User: Which surface of PatD, from Nostocales, does this minibinder cover?

Target: MSLSSDKYQALVNLLEQLRTDVSNLQVSTPELKERVATLQEFFGQEIVPLAEAANSREQSYQTEMSKQLRLLALDVMFLQGARQTATTQTRLKTISDRLSTLIQYCQAVLQQGTQ

Starting binder: MSLIERIAERFWRLVRLVRVDLTPSEVAQRFEDFYRGTLESRGEPVTLSKEEIQRAAVERQRALQ

The two are predicted to dock like this:
């Protein structure tokens, strides 16, 4: 059990909690913006430093995760208030799908560490 | 400045704010979604073709550079 694995698991836990809250419509737009900022901060402070010891596969996942986190921030900026529209539902689905993609990337890194 | 130009300007301000690099395909798709959602929130019909909408994002990017 490595410190690297602990960091990726912690990120997975944050991502899964947010995805659940988004899917249950239990997060306001201001809260969602704040939690995405927290995800970005955790990634920069806890995940990025691991790259020095990481193989090229993990470094590639980190590069993709960095872009996905920025796209997630953009998704949330596009989210408009409490309007009840097909557009709002589509944007929430996009956010949920992006969180799932981030989780899959983390889990792929975690799986390579158990081999 | 036309409505679509104002919407394109706002789109690029948000992209710049989150500091993400978008491929041309991502720009086209995301701006079209942003534009259609903006008009929906205003209660206005979309009268421009997909191609016209997607071109406006590129033209505004050039003007801002």
């Amino acid at each position: 059990m490595s410190l690297s694995s602990d960091k990726y698991q912690a990120l997975v836990n944050l991502l899964e909690q947010l995805r659940t809250d988004v899917s249950n419509l239990q997060v306001s737009t201001p809260e969602l913006k704040e939690r995405v900022a927290t995800l970005q901060e955790f990634f920069g402070q806890e995940i990025v430093p691991l790259a020095e010891a990481a193989n090229s596969r993990e470094q590639s996942y980190q590069t993709e995760m960095s872009k996905q986190l920025r796209l997630l921030a953009l998704d949330v900026m596009f989210l408009q208030g409490a309007r009840q529209t097909a557009t709002t539902q589509t944007r929430l689905k996009t956010i949920s799908d992006r969180l799932s993609t981030l989780i899959q990337y983390c889990q792929a890194v975690l799986q390579q560490g158990t081999q | 400045m036309s409505l679509i130009e104002r919407i394109a300007e706002r789109f690029w301000r948000l992209v710049r704010l989150v500091r993400v690099d978008l491929t041309p395909s991502e720009v086209a798709q995301r701006f079209e979604d942003f534009y259609r959602g903006t008009l929906e929130s205003r209660g206005e019909p979309v009268t421009l073709s997909k191609e016209e909408i997607q071109r406006a994002a590129v033209e505004r990017q050039r003007a801002l550079q």

Advisor: It covers a mostly helical stretch of the target, with hydrophobic Leu71, Ala73, Leu74, Met77 and Phe78 lying between Lys67 and Arg70 at one end and Arg83, Thr87 and Arg91 at the other. The binder meets it with two helices and their connecting loop. Here, residues numbered above 65 are the target's, and the rest are the binder's. All structures and effects are computed predictions, not measurements.

User: In the loop, Arg19 makes a backbone hydrogen bond to Arg70, and Val20 rests against Arg70 and Leu71. Before I order Arg19 to Lys with Val20 to Ser, does the pair hurt binding?

Advisor: Yes, predicted binding suffers badly, and the mutant has no reliable placement. Serine may be too small and polar to cover Leu71, but either change could be responsible.

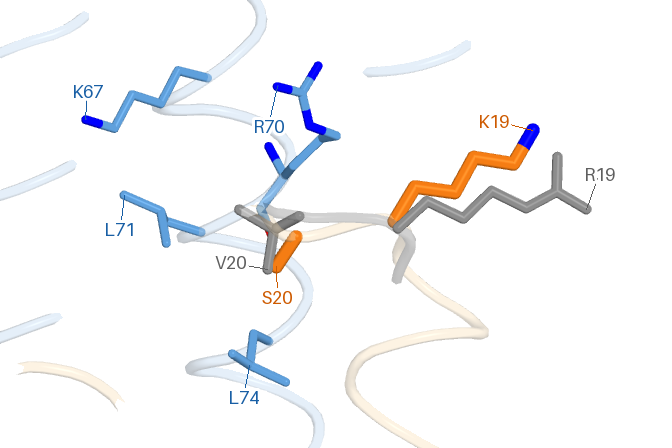
Arg19 to Lys and Val20 to Ser near Lys67, Arg70, Leu71 and Leu74, with old side chains gray, new ones orange and target residues blue. Only one of the repeated predictions is pictured each time, with dashes for its possible hydrogen bonds; the text counts only contacts that most of the models share.

User: Glu40, in the second helix, hydrogen-bonds to Thr87. Rate Glu40 to Gln.

Advisor: Harmful, the prediction says, with no settled pose. Glutamine keeps the shape, so the negative charge probably matters at this arginine-rich end.

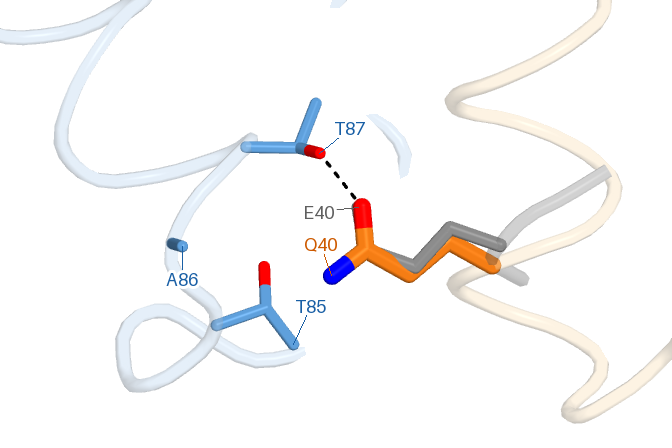
Glu40 to Gln near Thr85, Ala86 and Thr87.

User: Ala28, in that same helix, has no lasting target contact. Should Ala28 to Gly go into affinity maturation?

Advisor: Yes, it seems to boost predicted binding, and this mutant becomes the parent. Glycine makes no lasting contact either, so the interface doesn't explain the gain.

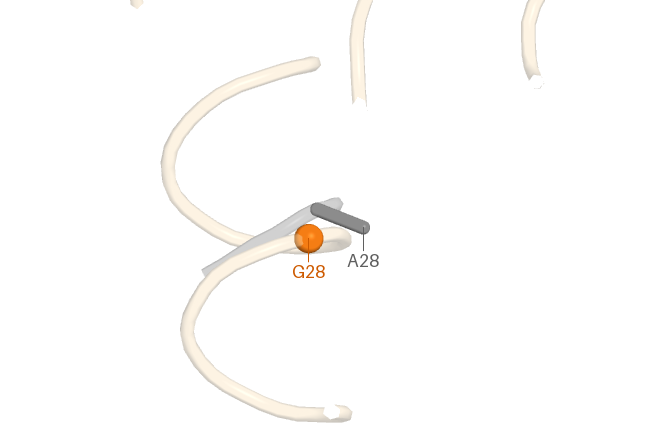
Ala28 to Gly, with no target residue close enough to draw.

User: The loop's Asp21 has a backbone hydrogen bond to Lys67. If we swap in Asp21 to Tyr, does the binder hold on differently?

Advisor: Yes, its predicted hold is far weaker, and its position becomes uncertain. A bulky ring may fit this loop poorly.

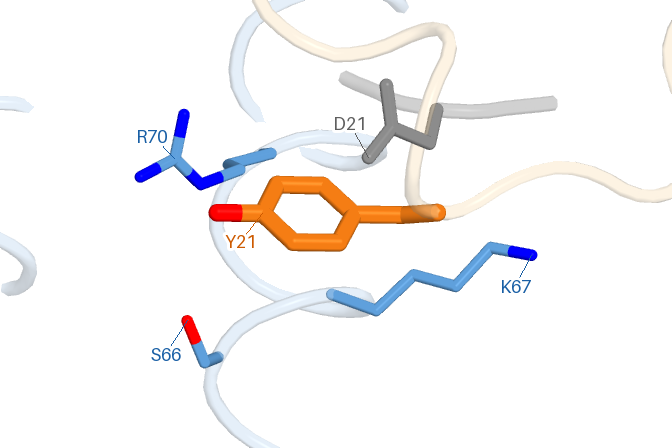
Asp21 to Tyr, laid onto the parent's pose, near Ser66, Lys67 and Arg70.

User: Back at Arg19, with its backbone bond to Arg70, would ordering Arg19 to Ile alone cost binding?

Advisor: Yes, heavily, in a prediction that finds no dependable pose. A backbone bond needn't require arginine, so the contacts leave this unexplained, though the side chain may help shape the loop.

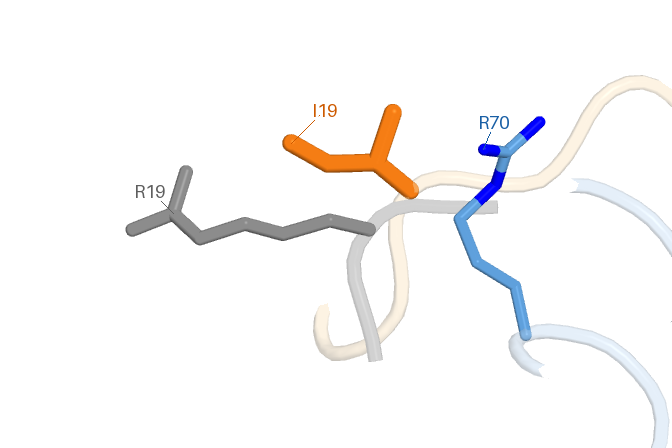
Arg19 to Ile beside Arg70.

User: Val18, in the first helix, nestles against Ala73 and Leu74. How do you rate Val18 to Asp?

Advisor: Very harmful, by the prediction, and the binder can't be placed with confidence. Burying a carboxylate against hydrophobic side chains probably costs too much lost hydration.

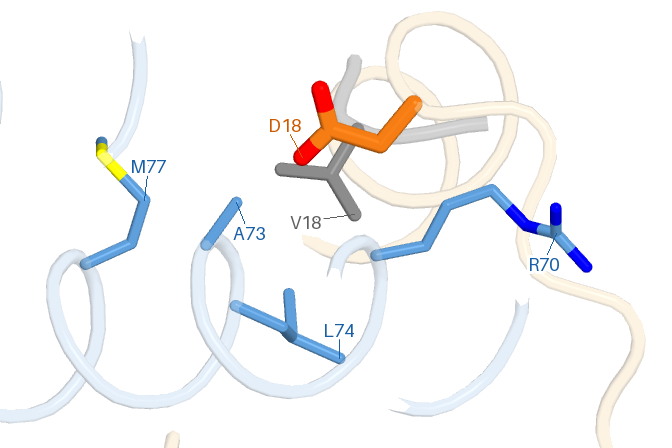
Val18 to Asp near Arg70, Ala73, Leu74 and Met77.

User: Arg19 bonds to Arg70, while Glu40 touches Gln84 and bonds to Thr87. Should Arg19 to Glu with Glu40 to Arg go forward?

Advisor: No, the pair seems to undermine predicted binding severely. Glu19 keeps the backbone bond, while Arg40 makes a backbone bond to Gln84 and loses Thr87. Positive charge may be unwelcome there, but the two reversals can't be separated.

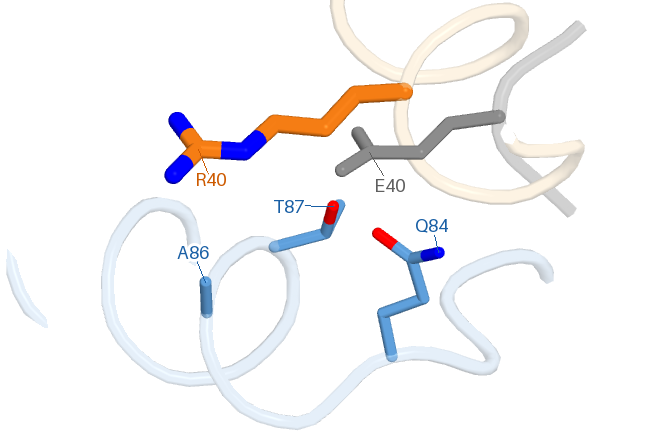
Glu40 to Arg near Gln84, Ala86 and Thr87.

User: Ser41, in the second helix, leans on Arg83. With Ser41 to Ala, does the grip change?

Advisor: Yes, it is predicted to hold better, making this the new parent. Ala41 still meets Arg83. Alanine favors helices and has no hydroxyl to satisfy, which may suit this contact.

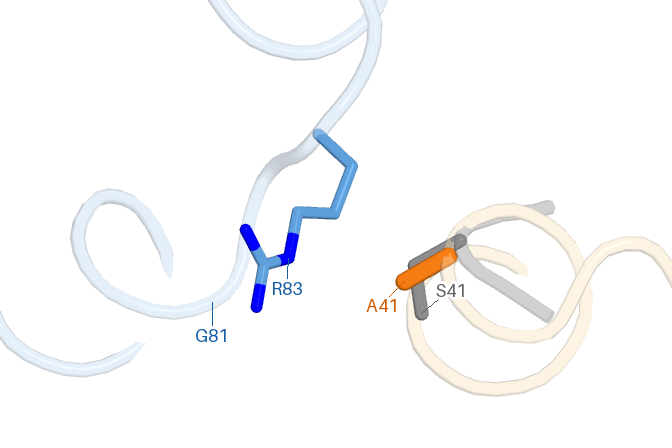
Ser41 to Ala near Gly81 and Arg83.

User: Val15, in the first helix, touches Leu74, and Asp21 bonds to Lys67. Before I order Val15 to Pro with Asp21 to Ile, do they hurt?

Advisor: Yes, predicted binding falls sharply, with no trustworthy pose. Proline probably disrupts the helix, although isoleucine in the loop could contribute.

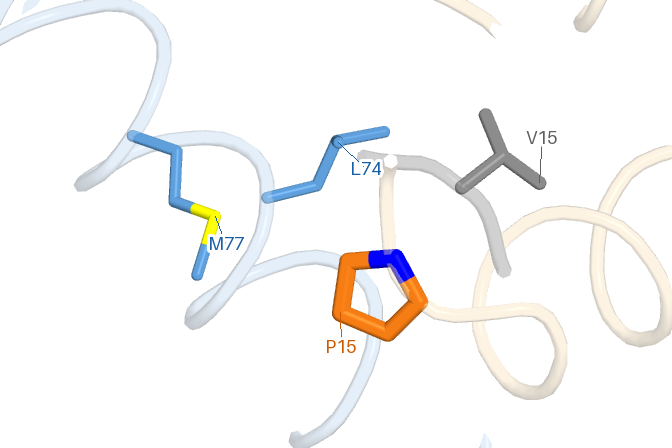
Val15 to Pro, laid onto the parent's pose, near Leu74 and Met77.

User: Asp33, in the second helix, has a salt bridge and a backbone hydrogen bond with Arg91. Rate Asp33 to Gln.

Advisor: Most likely very harmful to predicted binding. Gln33 keeps no stable contact, and Glu40 and Ala41 leave Gln84 and Arg83. The charge pair appears to anchor this end of the helix.

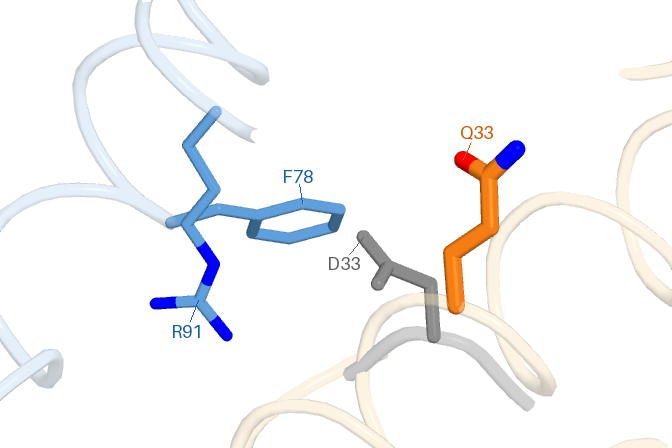
Asp33 to Gln near Phe78 and Arg91.

User: One turn along, Gly37 only grazes Arg91. Does Gly37 to Ile belong in the maturation round?

Advisor: No, it is expected to weaken binding. Ile37 reaches Phe78 and Arg91, and Glu40 settles against Thr87. However, the Arg30–Asp75 salt bridge, the Asp33–Arg91 backbone bond and the Ala41–Arg83 contact disappear. The added bulk probably wedges the helix away.

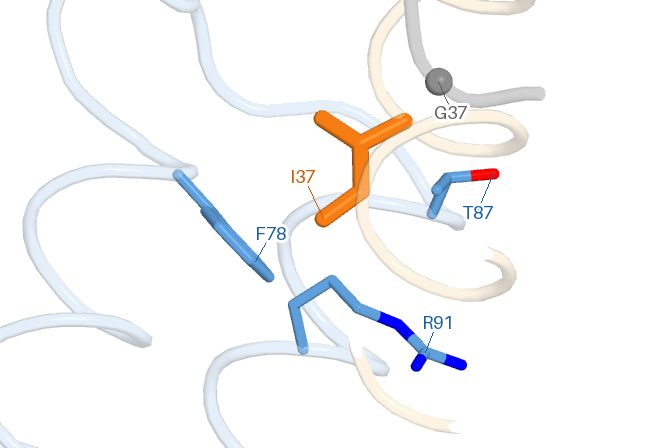
Gly37 to Ile near Phe78, Thr87 and Arg91.

User: Asp21 bonds to Lys67. Arg30, in the second helix, lies against Leu74 and forms a salt bridge with Asp75, close to positive Arg98. Do Asp21 to Gln and Arg30 to Leu alter the hold?

Advisor: Yes, the modelled hold improves, and both changes enter the parent. Gln21 keeps the backbone bond, while Leu30 just brushes Leu71, Leu74 and Phe78. Relieving repulsion from Arg98 may outweigh the lost salt bridge, but neither change can be credited alone.

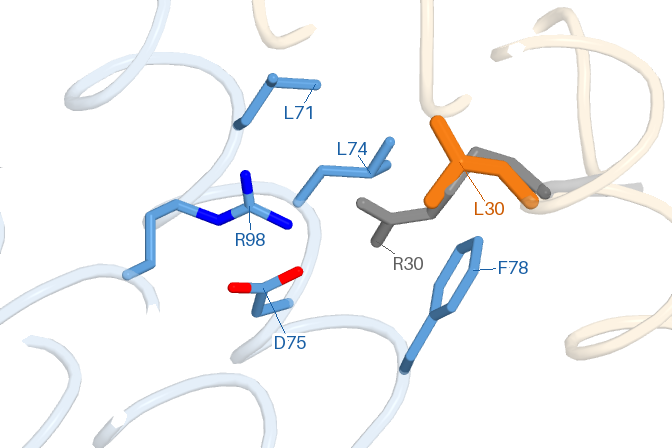
Arg30 to Leu near Leu71, Leu74, Asp75, Phe78 and Arg98.

User: Leu17, in the first helix, touches Met77, and Val20 sits against Lys67, Arg70 and Leu71. Before Leu17 to Tyr with Val20 to Asp goes on the order sheet, is it damaging?

Advisor: Yes, predicted binding suffers greatly. Asp20 has no lasting contact, and Tyr17 makes a backbone bond to Arg70. The first helix seems to slide: Leu14 and Val15 meet Leu74, Val18 trades Ala73 and Leu74 for Arg70, and Phe11 leaves Phe78. Either the larger ring or the loss of the hydrophobic valine could drive this.

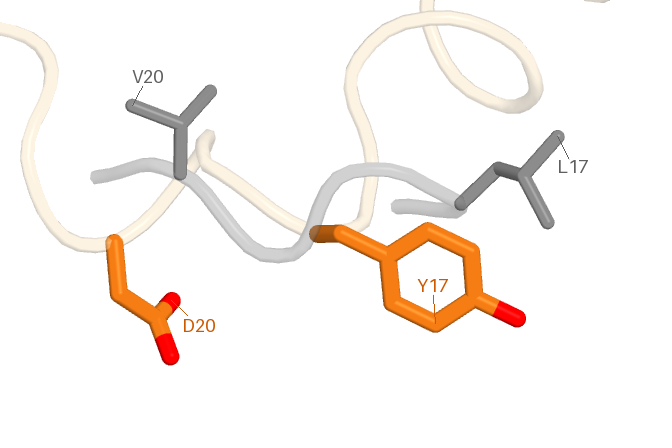
Leu17 to Tyr and Val20 to Asp, with the parent laid onto the new pose and no target residue close enough to draw.

User: Glu26, in the second helix, forms a salt bridge with Lys67. What is your rating of Glu26 to Phe?

Advisor: Strongly harmful, as modelled. Phe26 lies against Lys67 and Leu71, and Val15 gains Leu74, but Val20 and Gln21 both lose Lys67. The salt bridge probably holds that lysine where the loop can reach it.

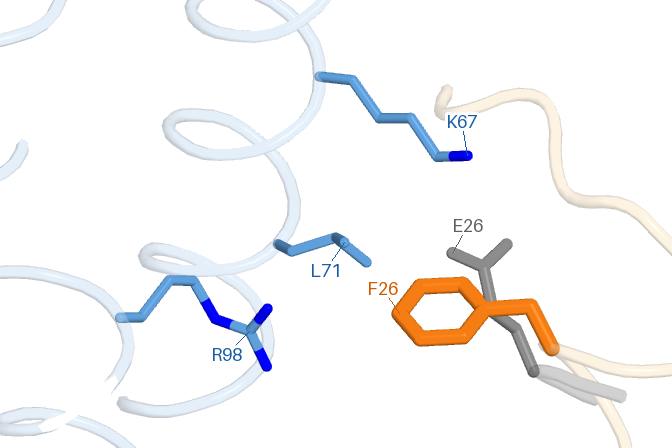
Glu26 to Phe near Lys67, Leu71 and Arg98.

User: Phe34, also in that helix, rests on Phe78. Should Phe34 to Tyr go into maturation?

Advisor: No, it seems to reduce predicted binding. Tyr34 still meets Phe78, so the contacts give no clear cause. The hydroxyl may sit poorly in hydrophobic surroundings.

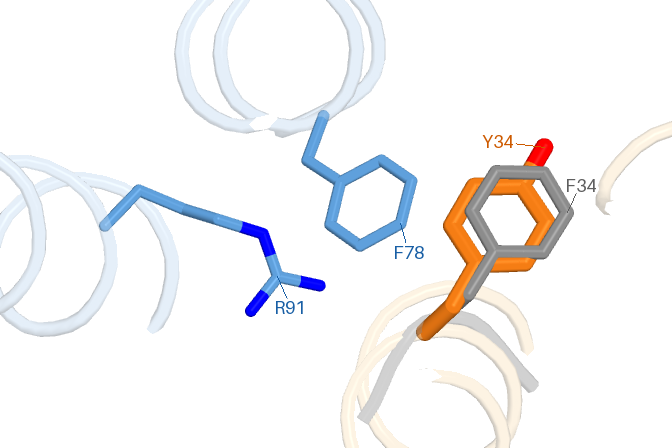
Phe34 to Tyr near Phe78 and Arg91.

User: Leu17 touches Met77. If we swap in Leu17 to Val, is the hold any different?

Advisor: Not really; it is predicted to be about the same, and the parent keeps leucine. Val17 still reaches Met77, so a smaller hydrophobic side chain appears sufficient.

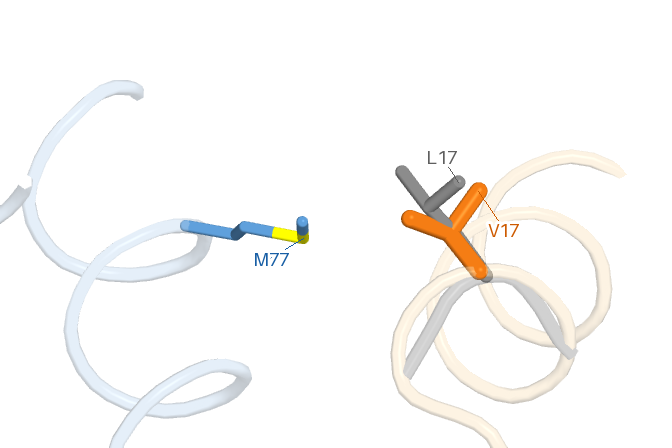
Leu17 to Val beside Met77.

User: Arg19 bonds to Arg70, and Glu26 pairs with Lys67. Before I order Arg19 to Lys with Glu26 to Arg, do they hurt binding?

Advisor: Yes, the predicted loss is large, and no convincing pose emerges. Arg26 would likely repel Lys67, though Lys19 may share the blame.

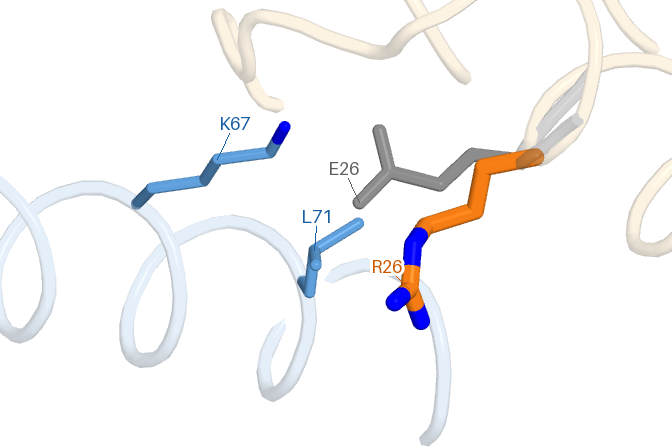
Glu26 to Arg, laid onto the parent's pose, near Lys67 and Leu71.

User: Which design comes out best overall?

Advisor: The one carrying Asp21 to Gln, Ala28 to Gly, Arg30 to Leu and Ser41 to Ala. It is predicted to bind far better than the start, with a confidently modelled interface.

Final binder: MSLIERIAERFWRLVRLVRVQLTPSEVGQLFEDFYRGTLEARGEPVTLSKEEIQRAAVERQRALQ

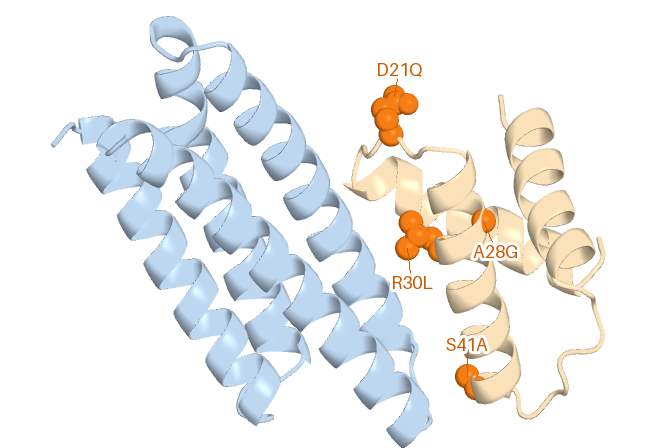
The final complex, with the target pale blue, the binder pale orange and side chains that differ from the start as orange spheres.

User: What does this target want from a binder?

Advisor: The predictions favor a hydrophobic center flanked by acidic anchors. Phe11, Leu14, Val18 and Phe34 cover the target's patch from Ala73 to Phe78, Val20 covers Leu71, and leucine or valine at 17 meets Met77. Around them, Glu26 pairs with Lys67, Asp33 with Arg91, and Glu40 bonds to Thr87.

They also favor keeping Arg19, small residues at 37 and 41, glycine at 28 for unclear reasons, and Gln21 together with Leu30. They argue against removing the acidic anchors, putting charge at 18, adding a hydroxyl at 34 or placing bulk at 21 or 37. Polar residues at 20 and proline at 15 look risky too, though those appear only in paired changes.